# Fitting a nanobody to an ECF sigma factor

The surface this nanobody covers is mostly helical, with aromatic and aliphatic side chains set among glutamates and arginines. It belongs to an RNA polymerase sigma-70 factor of the ECF subfamily, from Actinoplanes. All structures and binding outcomes here come from computation, not from experiments.

Target sequence: MNGLLDPPPEDRAPVAAPARTGADTFADFYRREIGGLVNFLVWMGADLADATDLAQETMIDAYRGWSGITFPRAWARRVASRKFVRRVTAAESAAELDADSPLLPVHHDTAEWEFQDEVIQLLRTLPWRQRQVMAWTLDGYRPIEIAEELRISPEAVRGNLRLARLALAAHIRAPGEGPQ

Starting nanobody: EVQLVESGGGLVQPGGSLRLSCAASGFDIDMLTMAWFRQAPGKEREGVSGIFNLNGRTYYADSVKGRFTISSDNAKNTVYLQMNSLRPEDTAVYYCARLRLPRGGSLDSYDAAYWGKGTLVTVSS

The two are predicted to dock like this:
């Protein structure tokens, strides 16, 4: 982990007016969003090393184009997702044996890390397209936005989401669940 | 358009109970982490409880464990907070939130993507 952020804070943002907008600089964006971006990639199936590398590559791209990015959170997920898909596709083309799980080492760290591992294991039960759709959905994106990113119809996104919900229902309907 | 509407707040005696509701629209709650935060006068907003609806996992702040219960009704797209054995220090505005990421531990207000307007709970004799 690089505790030193080296965002070039080159004031490309109009320094004259950013006092109240909390997330206007690249440095603030990076600090707030880098962890979530790594988590997003891990949900899609990247191991932690790959997720970290892809997230950093994406943030470098974000830095280079910062002034032209209107919705940087969504932009970063879009770019990182496409980088990951390319990596996965290249690995399949290489016909490699891979599944070098576990994706997450067991930590003495908090219940949060155990929780994230539970989410990852649930998603790993899904076929690839359903897992992609779910990763975006868990990050708060709507079907029409996901359709644009995955270049499929919104109906196909909703269909994959429906199938994902059905596939996960057995894990969610454990005894003691509230009324449905 | 994303909206979160809290209800069920009010004045209650110490030891009493209240049930808060948060009706969500513009998105489905069934695969997201929903949470309750509260803010007492002069204090920072603090996490109270959360539920990750995909698997039903819940989180409670130490100060409310055993007294508060979070639940959801996915068919009504609504999250609830049952508050029992209320104390004067529970007096606060309670906010419903949709989180940016699934969470299974302590809640930070910066984790929230959307907030409701809040509902006031006053615990007083």
């Amino acid at each position: 982990m690089n505790g030193l952020l080296d965002p070039p804070p080159e004031d490309r943002a109009p320094v004259a007016a950013p006092a109240r907008t909390g997330a206007d600089t690249f440095a603030d964006f990076y600090r707030r969003e880098i962890g979530g971006l790594v988590n997003f990639l891990v949900w899609m199936g990247a191991d932690l090393a790959d997720a970290t590398d892809l997230a950093q590559e994406t943030m470098i791209d974000a830095y280079r184009g910062w002034s032209g990015i209107t919705f940087p959170r969504a932009w970063a997920r879009r770019v990182a997702s496409r980088k990951f898909v390319r990596r996965v596709t290249a690995a399949e083309s290489a016909a490699e044996l891979d599944a070098d799980s576990p994706l997450l080492p067991v930590h003495h760290d908090t219940a949060e890390w155990e929780f994230q591992d539970e989410v990852i294991q649930l998603l790993r039960t899904l076929p690839w397209r359903q897992r992609q759709v779910m990763a975006w959905t868990l990050d708060g994106y709507r079907p029409i936005e996901i359709a644009e990113e995955l270049r499929i119809s919104p109906e196909a996104v909703r269909g994959n989401l429906r199938l994902a919900r059905l596939a996960l229902a057995a894990h969610i309907r454990a005894p003691g669940e509230g009324p449905q | 358009e994303v909206q979160l509407v809290e209800s069920g707040g009010g004045l209650v005696q110490p030891g009493g109970s209240l049930r808060l509701s948060c009706a969500a629209s513009g998105f489905d709650i069934d695969m997201l982490t929903m949470a309750w935060f509260r803010q007492a006068p002069g204090k920072e907003r603090e996490g109270v409880s959360g539920i990750f609806n995909l698997n039903g996992r819940t989180y409670y702040a130490d100060s409310v464990k055993g007294r508060f219960t979070i639940s959801s009704d996915n068919a009504k797209n609504t999250v609830y907070l049952q508050m029992n054995s209320l104390r004067p220090e529970d007096t606060a505005v309670y906010y419903c939130a949709r989180l940016r990421l699934p969470r299974g531990g302590s809640l930070d207000s910066y984790d929230a993507a959307y907030w409701g307007k809040g509902t006031l709970v006053t615990v007083s004799s």

Residues are numbered sequentially along each chain, not by an antibody scheme. Each round mutates the working design, meaning the best one so far.

1. The D30G variant is predicted to bind the target worse than the starting design. The binder's Asp30, in CDR1, forms a salt bridge with target Arg165. Glycine removes the charge and loosens the backbone, either of which may explain why the variant has no reliable docking position. The starting sequence remains the working design.

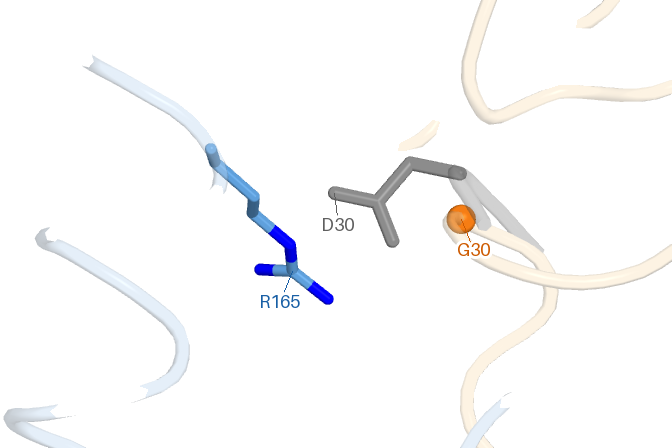
D30G beside target Arg165, with the old side chain in gray, the new residue in orange and the target in blue. Here and below, any dashes link polar atoms that lie close in one sampled model; only those that persist from model to model count as bonds in the text.

2. If D30N+P102L is made, the nanobody is expected to bind worse. Asparagine cannot keep the salt bridge to target Arg165. Leucine replaces a rigid CDR3 proline that rests against target Trp43, Phe115 and Leu138 and hydrogen-bonds through its backbone to Gln116. No dependable complex emerges, and either mutation could be responsible, so both are dropped.

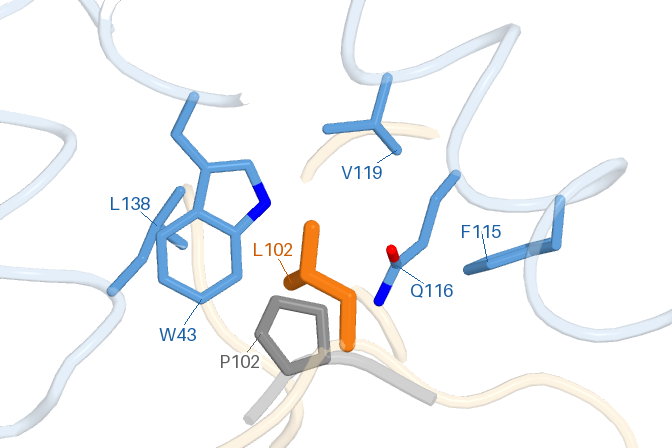
P102L among target Trp43, Phe115, Gln116, Val119 and Leu138.

3. Should N55T+R100S be made, predicted recognition of the target improves. In CDR3, Arg100 holds a positive charge close to target Arg73, whereas serine hydrogen-bonds to that arginine and sits against target Asp139. In CDR2, Thr55 only grazes target Glu118, Leu122 and Ile172, as asparagine did. Relief of charge repulsion may help in this pose, but the mutations are not tested separately. Both enter the working design.

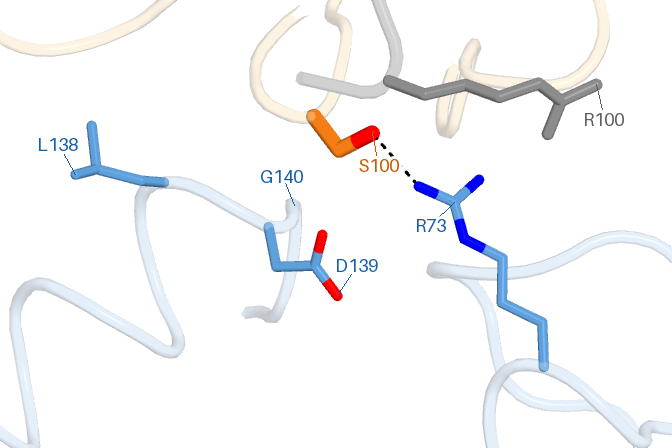
R100S near target Arg73, Leu138, Asp139 and Gly140.

4. The D111Y variant binds worse in the prediction. Neither side chain at this CDR3 position touches the target steadily, yet the binder shifts. Its Thr55 gains contact with target Ile172, its Tyr110 leaves target Arg32, and its Arg98 approaches the like charge of target Arg73. The cost therefore seems indirect, and Asp111 stays.

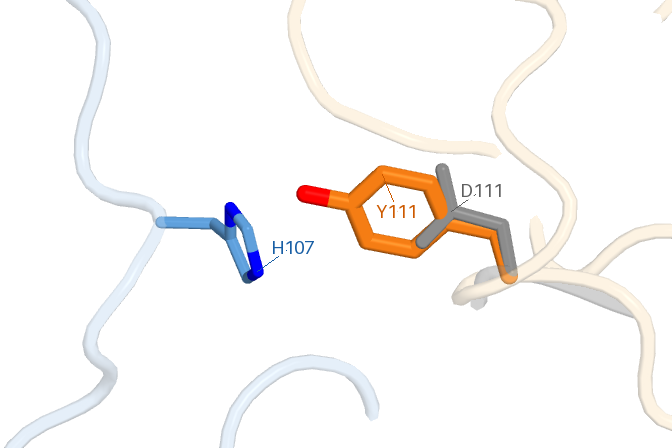
D111Y near target His107, with the old binder laid onto the new pose.

5. If L32V+Y114F is made, the nanobody is predicted to bind better. In CDR1, Leu32 leans on target Thr137, while Tyr114 in CDR3 brushes target Val15 and Arg142. Neither replacement makes a lasting contact. Instead the pose moves: binder Met31 reaches target Thr137 and binder Ser106 hydrogen-bonds to target Asp109, although binder Tyr110 loses target Arg32. The gain may come from this resettling, and both mutations are kept.

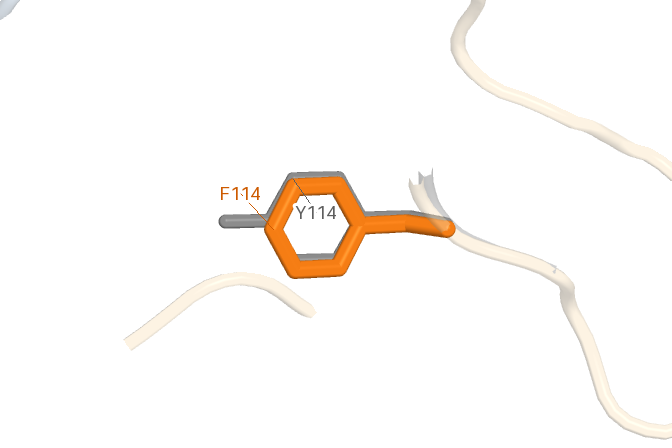
Y114F, with the old binder laid onto the new pose and no target residue close enough to draw.

6. With L107F, recognition of the target is expected to improve. Neither leucine nor the larger, aromatic phenylalanine at this CDR3 position makes steady contact with the target, so the contacts do not explain the gain. Phe107 joins the working design.

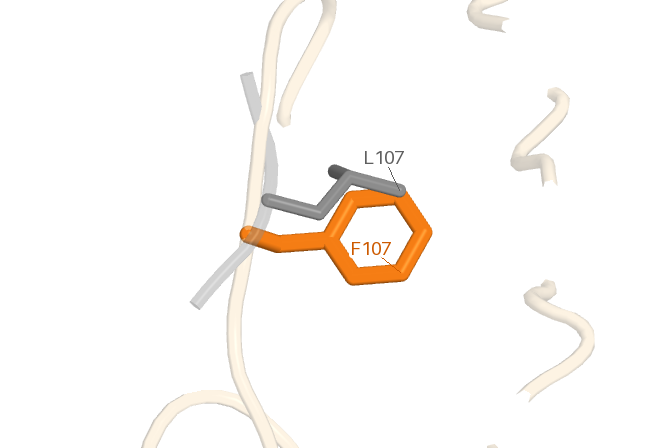
L107F, with no target residue near enough to show.

7. The F52D+P102D variant is predicted to bind far worse. Phe52 in CDR2 and Pro102 in CDR3 both cover target Phe115 and Leu138, and the proline also meets Trp43. Aspartates likely suit this greasy patch poorly, because burying a charge strips away its water with little in return. The variant finds no convincing pose and is discarded.

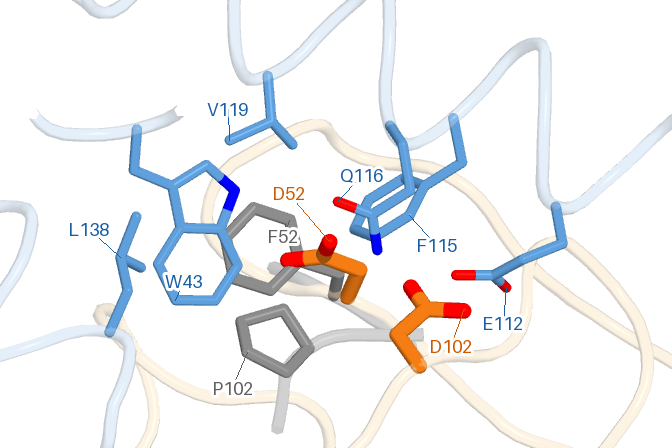
F52D and P102D laid onto the earlier pose, near target Trp43, Phe115 and Leu138.

8. If M31F+T55N+G105P is made, modelled binding becomes far worse. In CDR1, Phe31 keeps methionine's contacts with target Met134, Thr137 and Arg165 and adds Leu161. Binder residue 55 trades target Glu118 for Phe115. In CDR3, Pro105 touches target Ala111 but loses glycine's backbone hydrogen bond to Glu112. Other contacts rearrange, with binder Arg57, Leu101 and Arg103 giving up packing while Leu54 and Tyr59 gain some. Proline may constrain the loop unfavorably, but no single cause is isolated, and none of the mutations is kept.

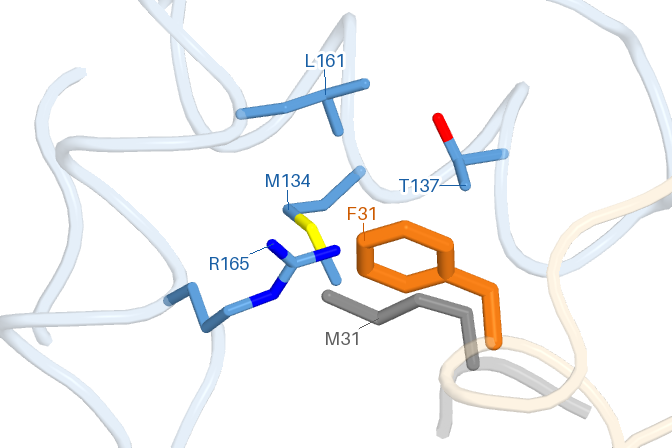
M31F among target Met134, Thr137, Leu161 and Arg165.

9. Should V32L+T55N+F114Y be made, predicted recognition deteriorates sharply. All three restore starting residues. Leu32 now touches target Leu138 and Gly140, Asn55 gives up threonine's packing against target Glu118, and residue 114 still has no steady partner. Binder Ser106 also loses its hydrogen bonds to target Asp109, and binder Leu101 leaves target Asp139. The earlier substitutions appear to matter as a group, and the working design retains them.

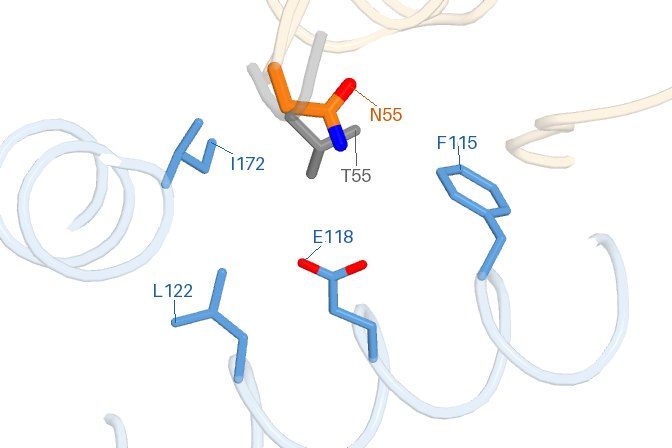
T55N near target Phe115, Glu118, Leu122 and Ile172.

10. The G104R+G105E variant is expected to bind far worse. Both CDR3 glycines hydrogen-bond through their backbones to target Glu112. Glycine permits tight turns and close approach, so a long side chain at one or both positions may disturb the fit. The variant cannot be placed reliably and is set aside.

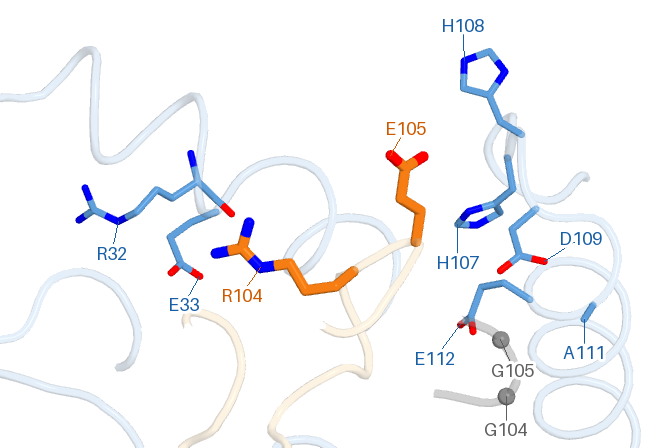
G104R and G105E laid onto the earlier pose, near target Asp109, Ala111 and Glu112.

11. If F52R+G104S is made, the nanobody is predicted to bind far worse. Arginine replaces the ring lying against target Phe115 and Leu138, and serine replaces a glycine bonded to target Glu112. No trustworthy pose results. With round 7, this suggests that binder position 52 dislikes either charge, though neither is tested alone. The working design is unchanged.

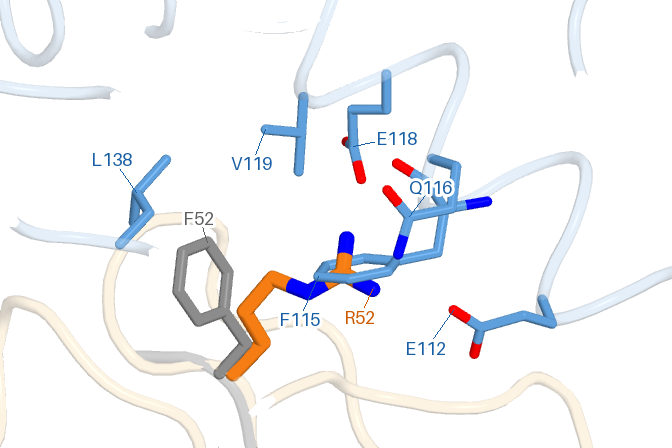
F52R laid onto the earlier pose, near target Phe115, Val119 and Leu138.

12. With L54S+L101Y+P102Y, modelled recognition falls steeply. Leu54 in CDR2 only skims target Met134, Leu168 and Ile172. In CDR3, Leu101 rests on target Trp43 and Asp139, and Pro102 on the hydrophobic patch around Phe115. Adjacent tyrosines may be too bulky here, while serine removes some hydrophobic surface. The variant has no clear docking position and is dropped.

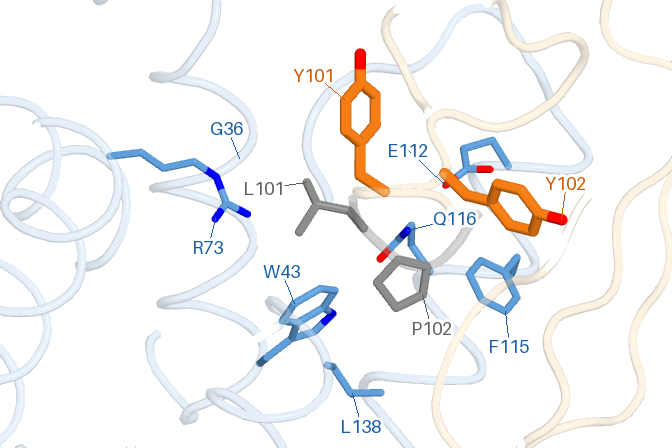
L101Y and P102Y laid onto the earlier pose, near target Trp43, Phe115 and Leu138.

13. The L101T+R103G variant binds far worse in the prediction. Threonine is shorter and more polar than the leucine lying against target Trp43 and Asp139. Glycine removes the CDR3 arginine's packing and salt bridge with target Glu112. Either loss could explain the lack of a credible pose, and neither mutation is carried forward.

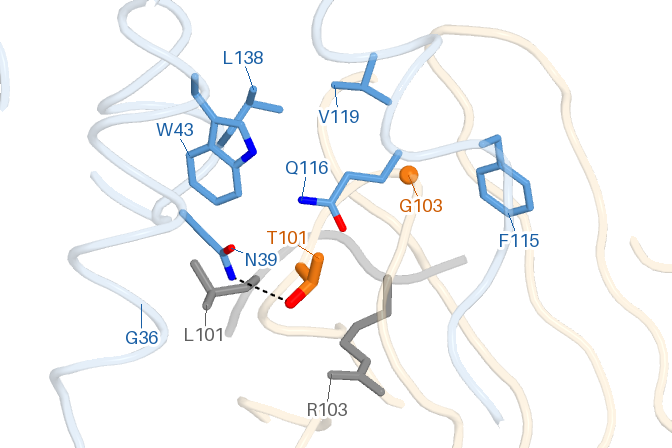
L101T and R103G with target Trp43, Phe115, Gln116 and Leu138.

14. If S100N+G104N+S106A is made, binding is expected to be far worse. Binder Ser100 now only brushes target Arg73, Leu138 and Asp139, but Gly104 bonds to target Glu112 and Ser106 to target Asp109. Alanine lacks serine's hydroxyl, and asparagine may crowd the glycine's place in the loop. No reliable complex forms, so the working design stands.

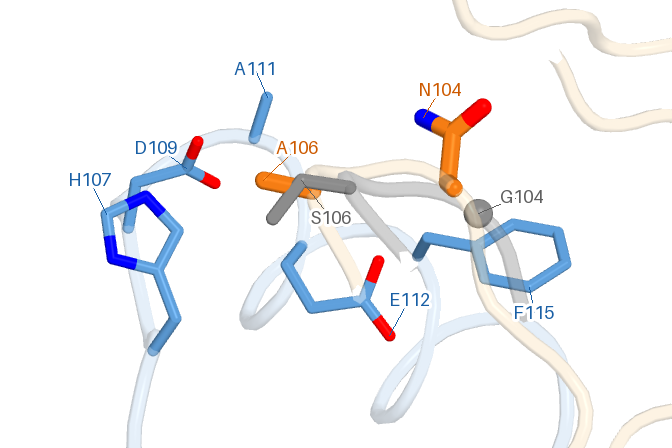
G104N and S106A near target Asp109, Ala111 and Glu112.

15. Should T33V+S100R+G105E be made, predicted recognition improves. Residue 33, in CDR1, has no steady target contact before or after. The restored Arg100 packs against target Arg73 and Asp139 despite sharing a charge with the former, so arginine here is not simply a liability. Glu105 loses the backbone bond to target Glu112 and just grazes Phe115. As the pose shifts, binder Val2, Phe52 and Leu54 gain target Arg142, Val119 and Leu122, respectively, while binder Met31, Leu101 and Pro102 lose target Thr137, Asp139 and Trp43. The new seating may explain the gain, though no mutation earns the credit alone. All three are kept.

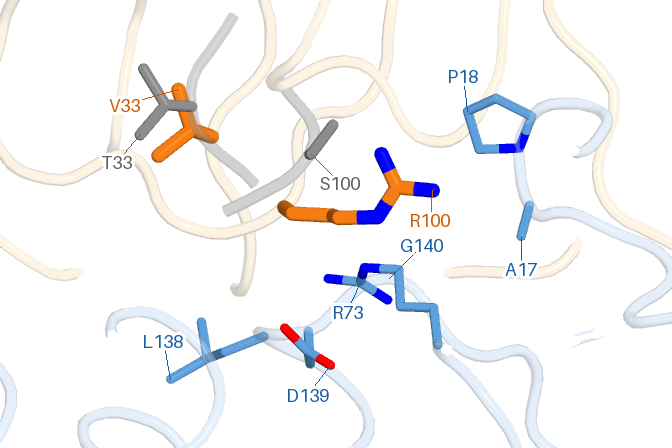
S100R and T33V with target Arg73, Leu138, Asp139 and Gly140.

The design from round 15 is the best overall, with a confidently modelled interface and far better predicted binding than the start. It carries L32V+T33V+N55T+G105E+L107F+Y114F, with position 100 back at its original arginine.

Final nanobody: EVQLVESGGGLVQPGGSLRLSCAASGFDIDMVVMAWFRQAPGKEREGVSGIFNLTGRTYYADSVKGRFTISSDNAKNTVYLQMNSLRPEDTAVYYCARLRLPRGESFDSYDAAFWGKGTLVTVSS

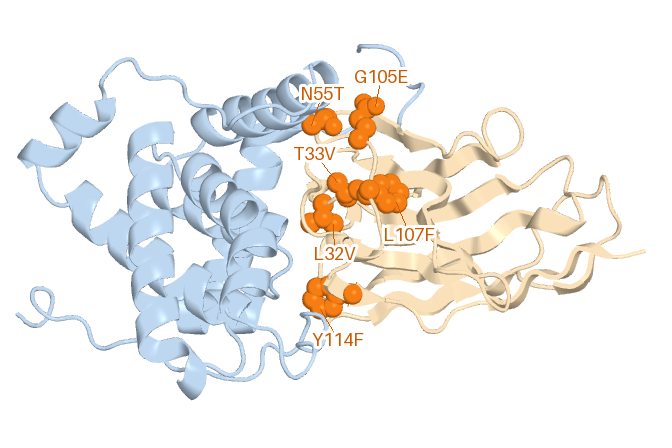
The final complex, with the target in pale blue, the binder in pale orange and side chains that differ from the start as orange spheres.

## What this target wants

The predictions favor a hydrophobic center. Binder Phe52, Leu101 and Pro102 together cover target Trp43, Phe115, Val119 and Leu138. Beside them, binder Met31 meets target Met134, and binder Leu54 meets target Leu122, Leu168 and Ile172.

Around that center, they favor complementary polar groups. Binder Asp28 and Asp30 pair with target Arg165, and binder Arg57 pairs with target Glu118, where Thr55 also rests. The CDR3 backbone hydrogen-bonds to target Gln116 and Leu138.

They disfavor losing the acid at binder position 30, putting a charge at 52, replacing Leu101, Pro102 or Gly104, and returning Thr55 to asparagine, although only the first is tested alone. Positions 100 and 105 seem to depend on the accompanying mutations. Residues without steady target contacts matter too: the predictions prefer phenylalanine over leucine at 107, and aspartate over tyrosine at 111.